The target is a histone acetyltransferase from Halobacteriales.

Target sequence: MTRTFRVPIGDPQPTQLCLSDRKLHTATAWFDFDEPQYDPLPVLCGASAFPDRDEPVLIDGHTRAFLAHLAGANELWVHDVTDEDHPLELYADCVAWCERKGITSLADFAGRVVSHETHQRRWIDRCHRVASALAE

Starting nanobody, numbered sequentially along the chain: QVQLVESGGGLVQAGGTLKLSCAASGSISIILYEAWYRQAPGKQRELVASILLDGSPFYADSVKGRFTISKDNAENTLYLRMNSLKPEDTAVYYCKAPIRVNGRTSEYWGQGTQVTVSS

Predicted complex (target, then binder):
Amino acid sequence: MTRTFRVPIGDPQPTQLCLSDRKLHTATAWFDFDEPQYDPLPVLCGASAFPDRDEPVLIDGHTRAFLAHLAGANELWVHDVTDEDHPLELYADCVAWCERKGITSLADFAGRVVSHETHQRRWIDRCHRVASALAE
Amino acid sequence: QVQLVESGGGLVQAGGTLKLSCAASGSISIILYEAWYRQAPGKQRELVASILLDGSPFYADSVKGRFTISKDNAENTLYLRMNSLKPEDTAVYYCKAPIRVNGRTSEYWGQGTQVTVSS
């Protein structure tokens, strides 16, 4: 049973190094800063996914999460997808890279918006390489 | 009190040029982006162009290549330069920005400036 809950907005650990400017522009057309609305965002929680980590790890929806942060939300609406089949080694690598670059909260995306082409080249290509290496 | 005030609208012949301005009054923190919207009679308000705080612009397909959005941070003024105007560009043009006041972010809209393009 998927658990839906709210967490302090400073708690979720991102798994991306930057945000796409194209995704942000698209989101500003539908995102309402007066009444932010979004479906719960997927997180990995607990010892089975990250045994030494208390914070939820955000695995998708970073653009929406950043917009909620910018809107001044005190909490993020999330759902725990730990029981689903996810490439945990890939996300652990993503977390390690984020921590190495000083990205430990949604606020850390300030100043880290890049062109869509750069976003795809730097982050998505690396994740694909790591996932391919682990699958072999 | 925070206000966004548009200016620069008017009547222009097809093929002409206009430059719209949006000045922000008061001590403000604009969050993430500023945008120009327009609303033609009987139609819904639509996005024309937006600009992120880092200067990254976006344009609706209908205006791409003809309109240029820009921001003067020193004057705290948003611009829309409109070239090669067409009758279908006739609308009330609004600026919009999410603005943080006392830790709360809200959407702010100007009152609009009329642009009329004659054929």

All structures and binding outcomes described here are computed predictions, and none has been measured.

## Trial 1: T105S

The mutation T105S, in CDR3, is far inferior to the starting design by the score. The binder's T105 rests against target F33 and A71 and hydrogen-bonds to the backbone of target L70, whereas the variant cannot be placed with confidence. Serine keeps the hydroxyl and gives up only a methyl group, so the contacts do not readily explain so large a drop. The starting design remains the incumbent, the best design so far.

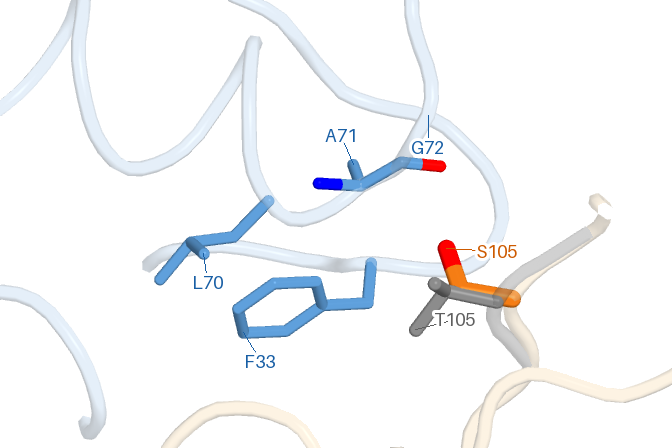
T105S laid onto the earlier pose, with the old side chain in gray, the new one in orange and target F33, L70, A71 and G72 in blue. In every panel, a dashed line is a polar contact in that particular model; the description keeps to bonds found in a majority of the models.

## Trial 2: E107M

E107M, also in CDR3, is inferior by a large margin. The binder's E107 lies near the like charge of target D32, but it also contacts target F33 and D34, hydrogen-bonding to the backbone of the former and using its own backbone to bond to the latter. Methionine yields no reliable pose. Losing the carboxylate's hydrogen bond may cost more than removing the repulsion gains.

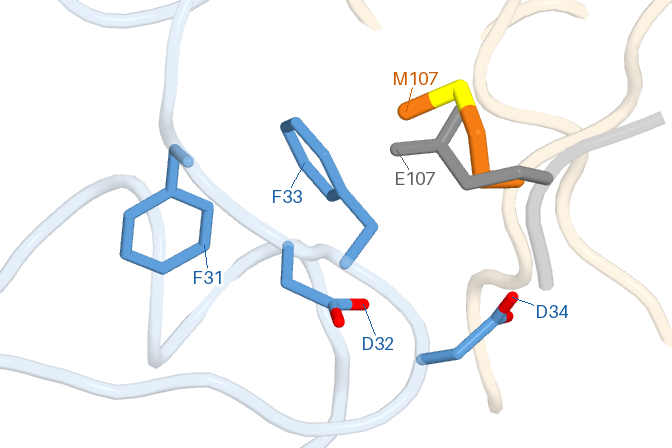
E107M beside target F31, D32, F33 and D34.

## Trial 3: L32F

In CDR1, L32F scores as far inferior to the incumbent. The binder's L32 nestles against a hydrophobic patch formed by target L24, F33 and L70. Phenylalanine is hydrophobic too, yet the variant has no dependable placement. Its larger, flat ring plausibly fits poorly in a space that suits leucine.

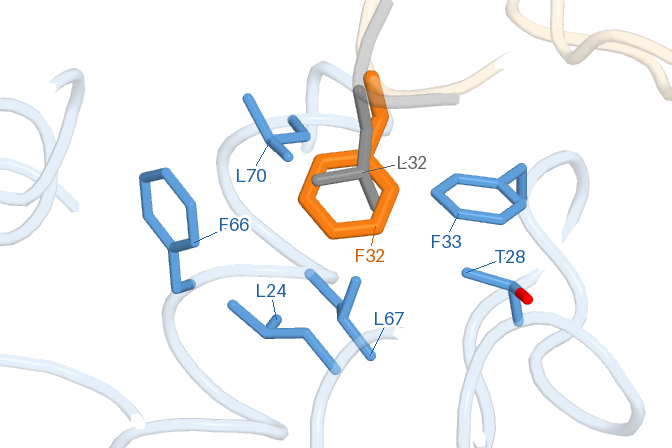
L32F among target L24, T28, F33, F66, L67 and L70.

## Trial 4: S106Y

The CDR3 mutation S106Y is superior by the score and is carried forward in the new incumbent. Serine only grazes target D34, and tyrosine does no more, so direct contact does not explain the gain. Next door, however, binder T105 acquires a backbone-to-backbone hydrogen bond with target A71. Tyrosine may therefore help indirectly, by favoring a loop shape that seats its neighbor better.

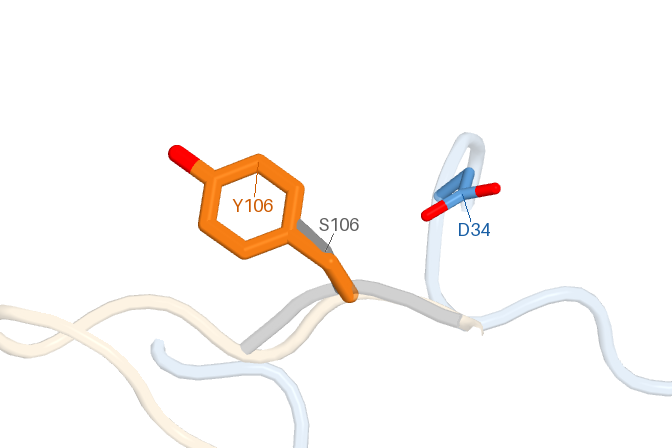
S106Y with target D34.

## Trial 5: L32F

Repeated on the design carrying Y106, L32F is again far inferior. Leucine still meets target L24, F33 and L70 in the incumbent, and phenylalanine again leaves the pose uncertain. The same result in two backgrounds strengthens the inference that this patch selects for size and shape as well as hydrophobicity.

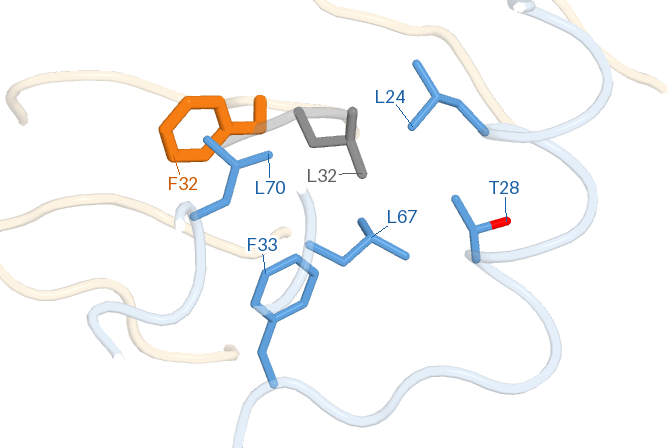
L32F overlaid on the incumbent's pose, with target L24, T28, F33, L67 and L70.

## Trial 6: L52R

By the score, the CDR2 mutation L52R is greatly inferior. The binder's L52 lies against D21, L24 and H25 on a target helix. Arginine could in principle pair with that aspartate, but no trustworthy complex emerges. The site probably needs compact nonpolar packing, which a long, charged side chain supplies poorly.

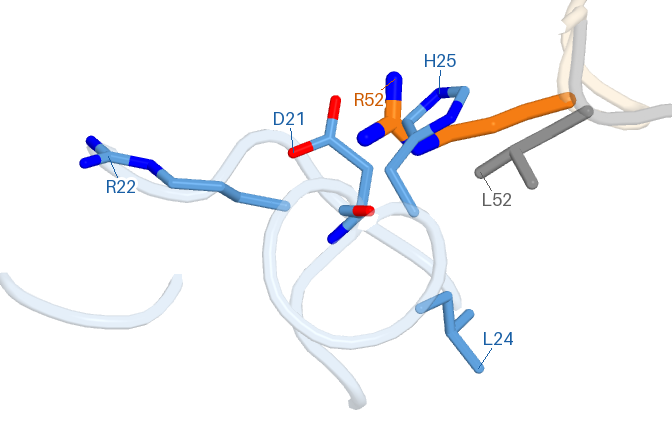
L52R laid onto the incumbent's pose near target D21, R22, L24 and H25.

## Trial 7: E107A

E107A, in CDR3, proves far inferior to the incumbent. Alanine removes the charge near target D32, along with most of the side chain that touches target F33 and D34, and the variant cannot be positioned reliably. With both a long and a short nonpolar replacement faring badly, glutamate's hydrogen bond to the target F33 backbone looks like an important shared loss.

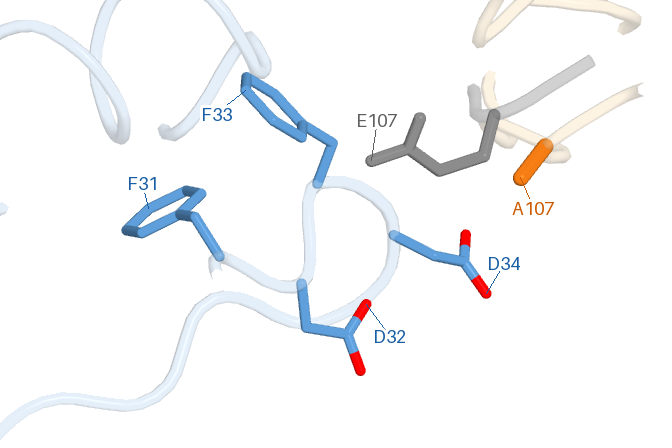
E107A next to target F31, D32, F33 and D34.

## Trial 8: R100P

With R100P in CDR3, the design is far inferior by the score. The binder's R100 donates a hydrogen bond to the backbone of target L70, while the proline variant has no well-defined pose. Proline cannot donate that bond, and it also restricts the loop's backbone. Either effect could be responsible, and this trial cannot separate them.

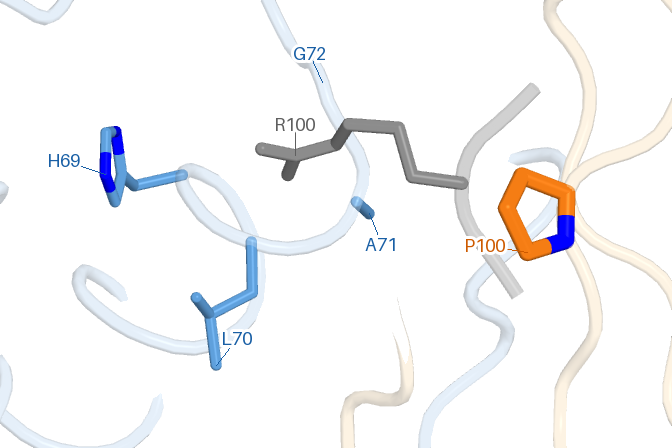
R100P with target H69, L70, A71 and G72.

## Trial 9: Y33W

Y33W, in CDR1, comes out inferior by a wide margin. The binder's Y33 leans on target T28, and with tryptophan the complex is no longer confidently predicted. The side chain stays aromatic but grows and loses its hydroxyl. A likely reading is that the fused rings are too bulky to sit against this part of the helix.

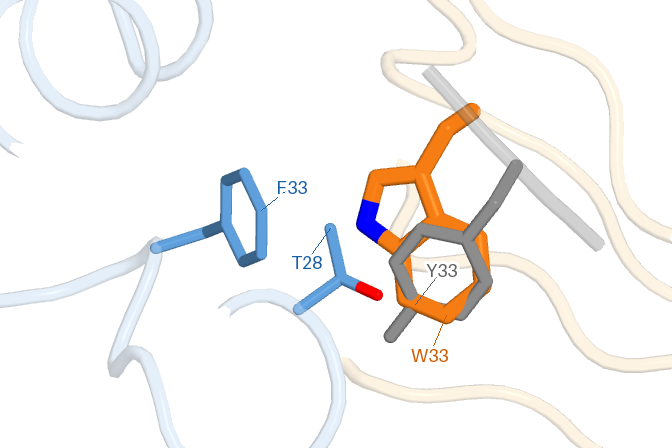
Binder mutation Y33W beside target T28 and F33.

## Trial 10: F58G

The CDR2 mutation F58G is inferior by the score. The ring of binder F58 lies against target H25, which glycine hardly reaches. New hydrogen bonds appear elsewhere: binder Y37 to the backbone of target T28, the backbone of binder P57 to target H25, and binder R104 to the backbone of target D34. These apparently do not make up for the missing ring or for glycine's added flexibility, a reminder that new bonds need not mean a better design.

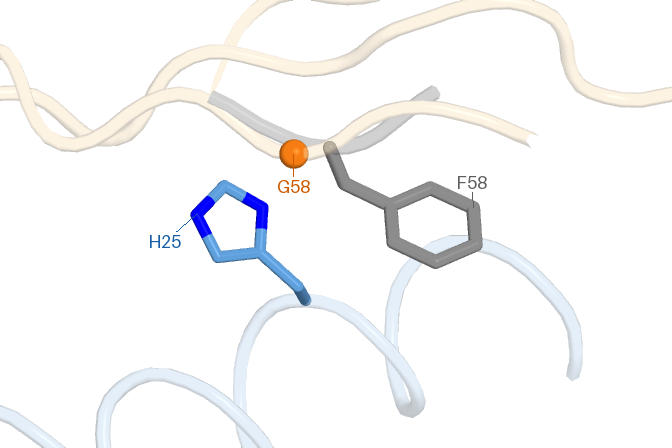
F58G with target H25.

## Trial 11: T105S

Made this time alongside Y106, T105S is about level with the incumbent, which stays in place. Serine retains threonine's packing against target F33 and A71, its hydrogen bond to the target L70 backbone and its main-chain bond with A71. Binder I31 also gains contact with target F33.

The same mutation is far inferior in trial 1, and the two backgrounds differ only by S106Y. Perhaps tyrosine steadies the loop enough to make threonine's methyl group dispensable.

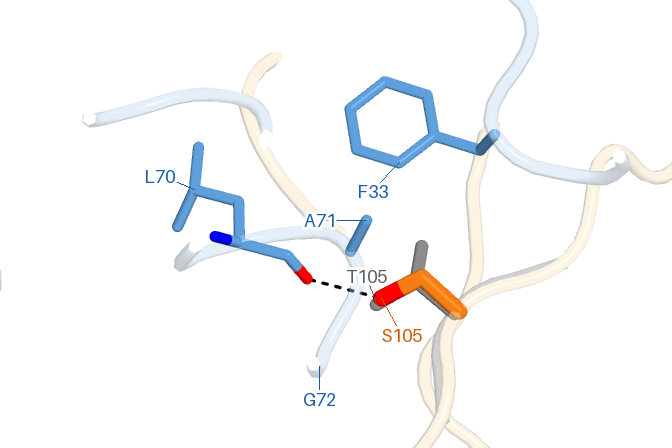
T105S among target F33, L70, A71 and G72.

## Trial 12: L32R

L32R, in CDR1, is far inferior by the score. Leucine's contacts with target L24, F33 and L70 give way to an unresolved pose. Burying arginine's charge among those nonpolar residues would be costly, and arginine, like phenylalanine, is larger than leucine. Both replacements are consistent with a snug hydrophobic site.

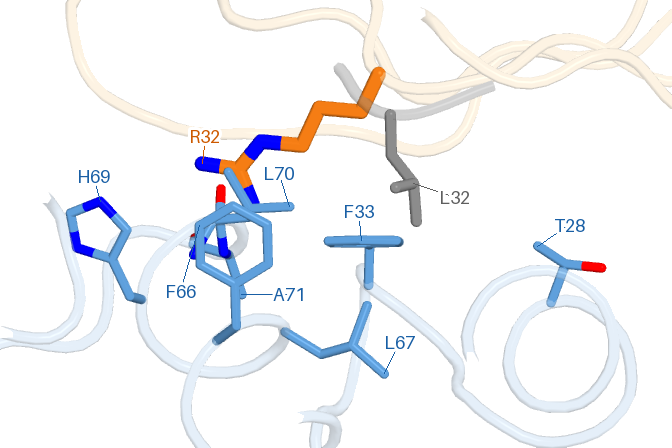
L32R superimposed on the incumbent's pose, with target residues including T28, F33, L67 and L70.

## Trial 13: S56R

In CDR2, S56R is inferior to the incumbent. The binder's S56 hydrogen-bonds to target D21 and H25, and its backbone also bonds to H25. Arginine keeps that backbone bond, lies along target D21, V113 and V114, and hydrogen-bonds to the V113 backbone. It loses serine's side-chain bonds, however, and forms no salt bridge with D21. The small hydroxyl's close polar fit seems worth more than the longer reach.

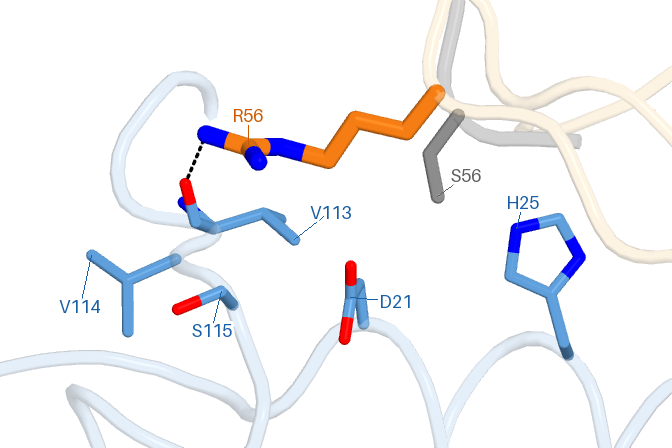
S56R with target D21, H25, V113, V114 and S115.

## Trial 14: T105I

The score puts T105I, in CDR3, as far inferior. Threonine fits against target F33 and A71 and bonds to the backbones of target L70 and A71, but isoleucine gives no credible placement. It swaps the hydroxyl for an ethyl group, removing a hydrogen bond and adding bulk. Crowding is a plausible cause, although this trial alone cannot distinguish the two effects.

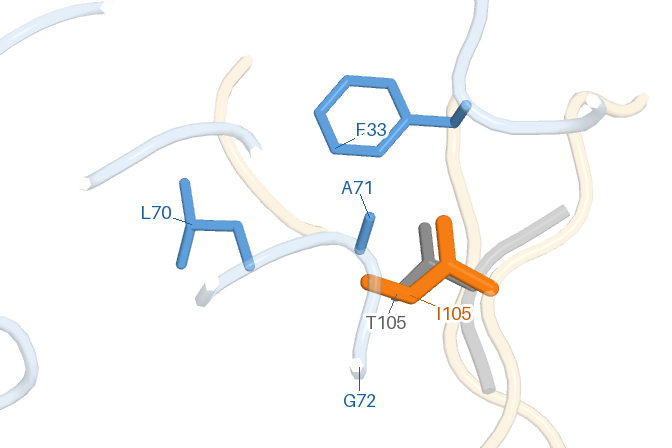
T105I laid onto the incumbent's pose beside target F33, L70, A71 and G72.

## Trial 15: T105A

T105A roughly ties with the incumbent by the score and is not carried forward. Alanine loses the hydrogen bond to target L70 but keeps the packing against target F33 and A71 and the main-chain bond with A71. Binder I31 again picks up contact with target F33.

With Y106 present, then, the hydroxyl appears optional. Alanine, serine and threonine are all tolerated, which points to size as the trouble with isoleucine.

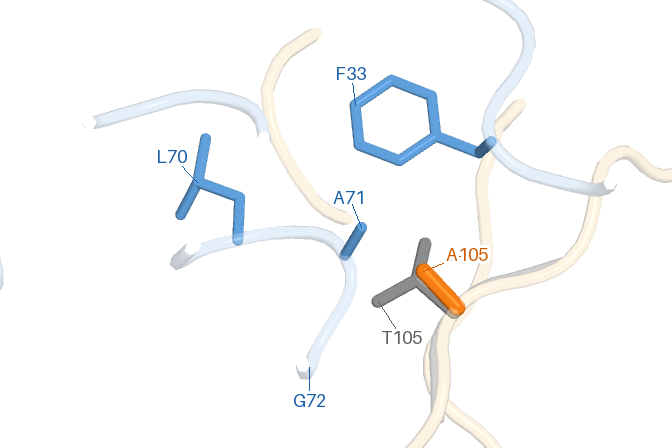
T105A with target F33, L70, A71 and G72.

## Trial 16: D54N

The CDR2 mutation D54N is superior by the score and joins the incumbent. The binder's D54 scarcely meets target V113, whereas asparagine hydrogen-bonds to its backbone. Elsewhere, binder S56 gains packing against target D21, and binder R104 bonds to the backbone of target D34.

Asparagine is nearly the same size as aspartate, but its amide can donate a hydrogen bond to a backbone carbonyl. That ability probably contributes, and shedding a negative charge in the vicinity of target D21 may help too.

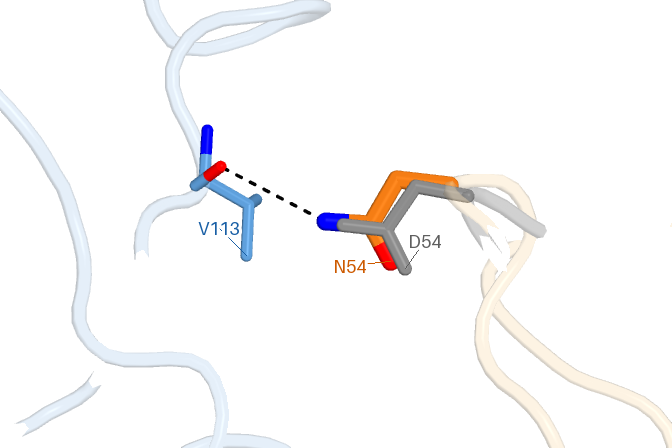
D54N beside target V113.

## The resulting design

The best design overall is S106Y+D54N, which is far superior to the start by the score and has a confidently predicted interface.

Final sequence: QVQLVESGGGLVQAGGTLKLSCAASGSISIILYEAWYRQAPGKQRELVASILLNGSPFYADSVKGRFTISKDNAENTLYLRMNSLKPEDTAVYYCKAPIRVNGRTYEYWGQGTQVTVSS

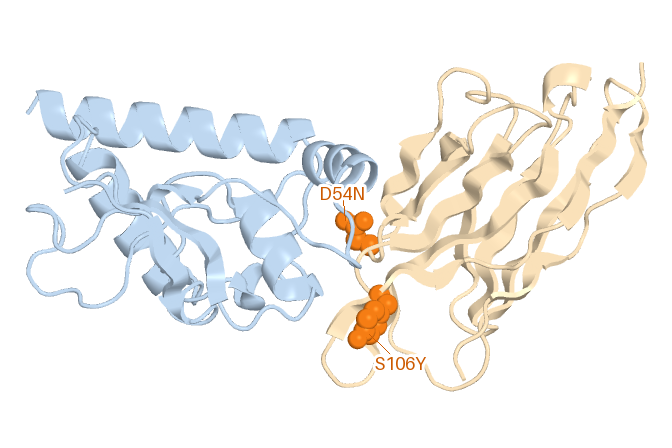
The whole final complex, with the target in pale blue, the binder in pale orange and the side chains changed by S106Y+D54N as orange spheres.

## What this target wants

The predictions favor closely fitted hydrophobic side chains at the center of the interface. In the binder, these are leucine at 32 against target L24, F33 and L70, and leucine at 52 against target D21, L24 and H25. Tyrosine at 33 covers target T28, and phenylalanine at 58 covers target H25. Binder I31, S50 and P98 also make contacts, but their preferences are untested.

Around that center, the predictions favor polar side chains that hydrogen-bond to the target, often to its backbone. Binder N54 reaches the backbone of target V113, R100 that of L70, and E107 that of F33, while the small S56 bonds to target D21 and H25. Binder position 105 should stay small, with threonine the safest choice across backgrounds. Tyrosine is preferred to serine at 106, although it makes little direct contact.

The changes to avoid, by these predictions, are added bulk at binder positions 32, 33 and 105, arginine at 32, 52 or 56, glycine at 58 and proline at 100. Glutamate at 107 is also favored over methionine or alanine, despite the like charge of target D32 nearby.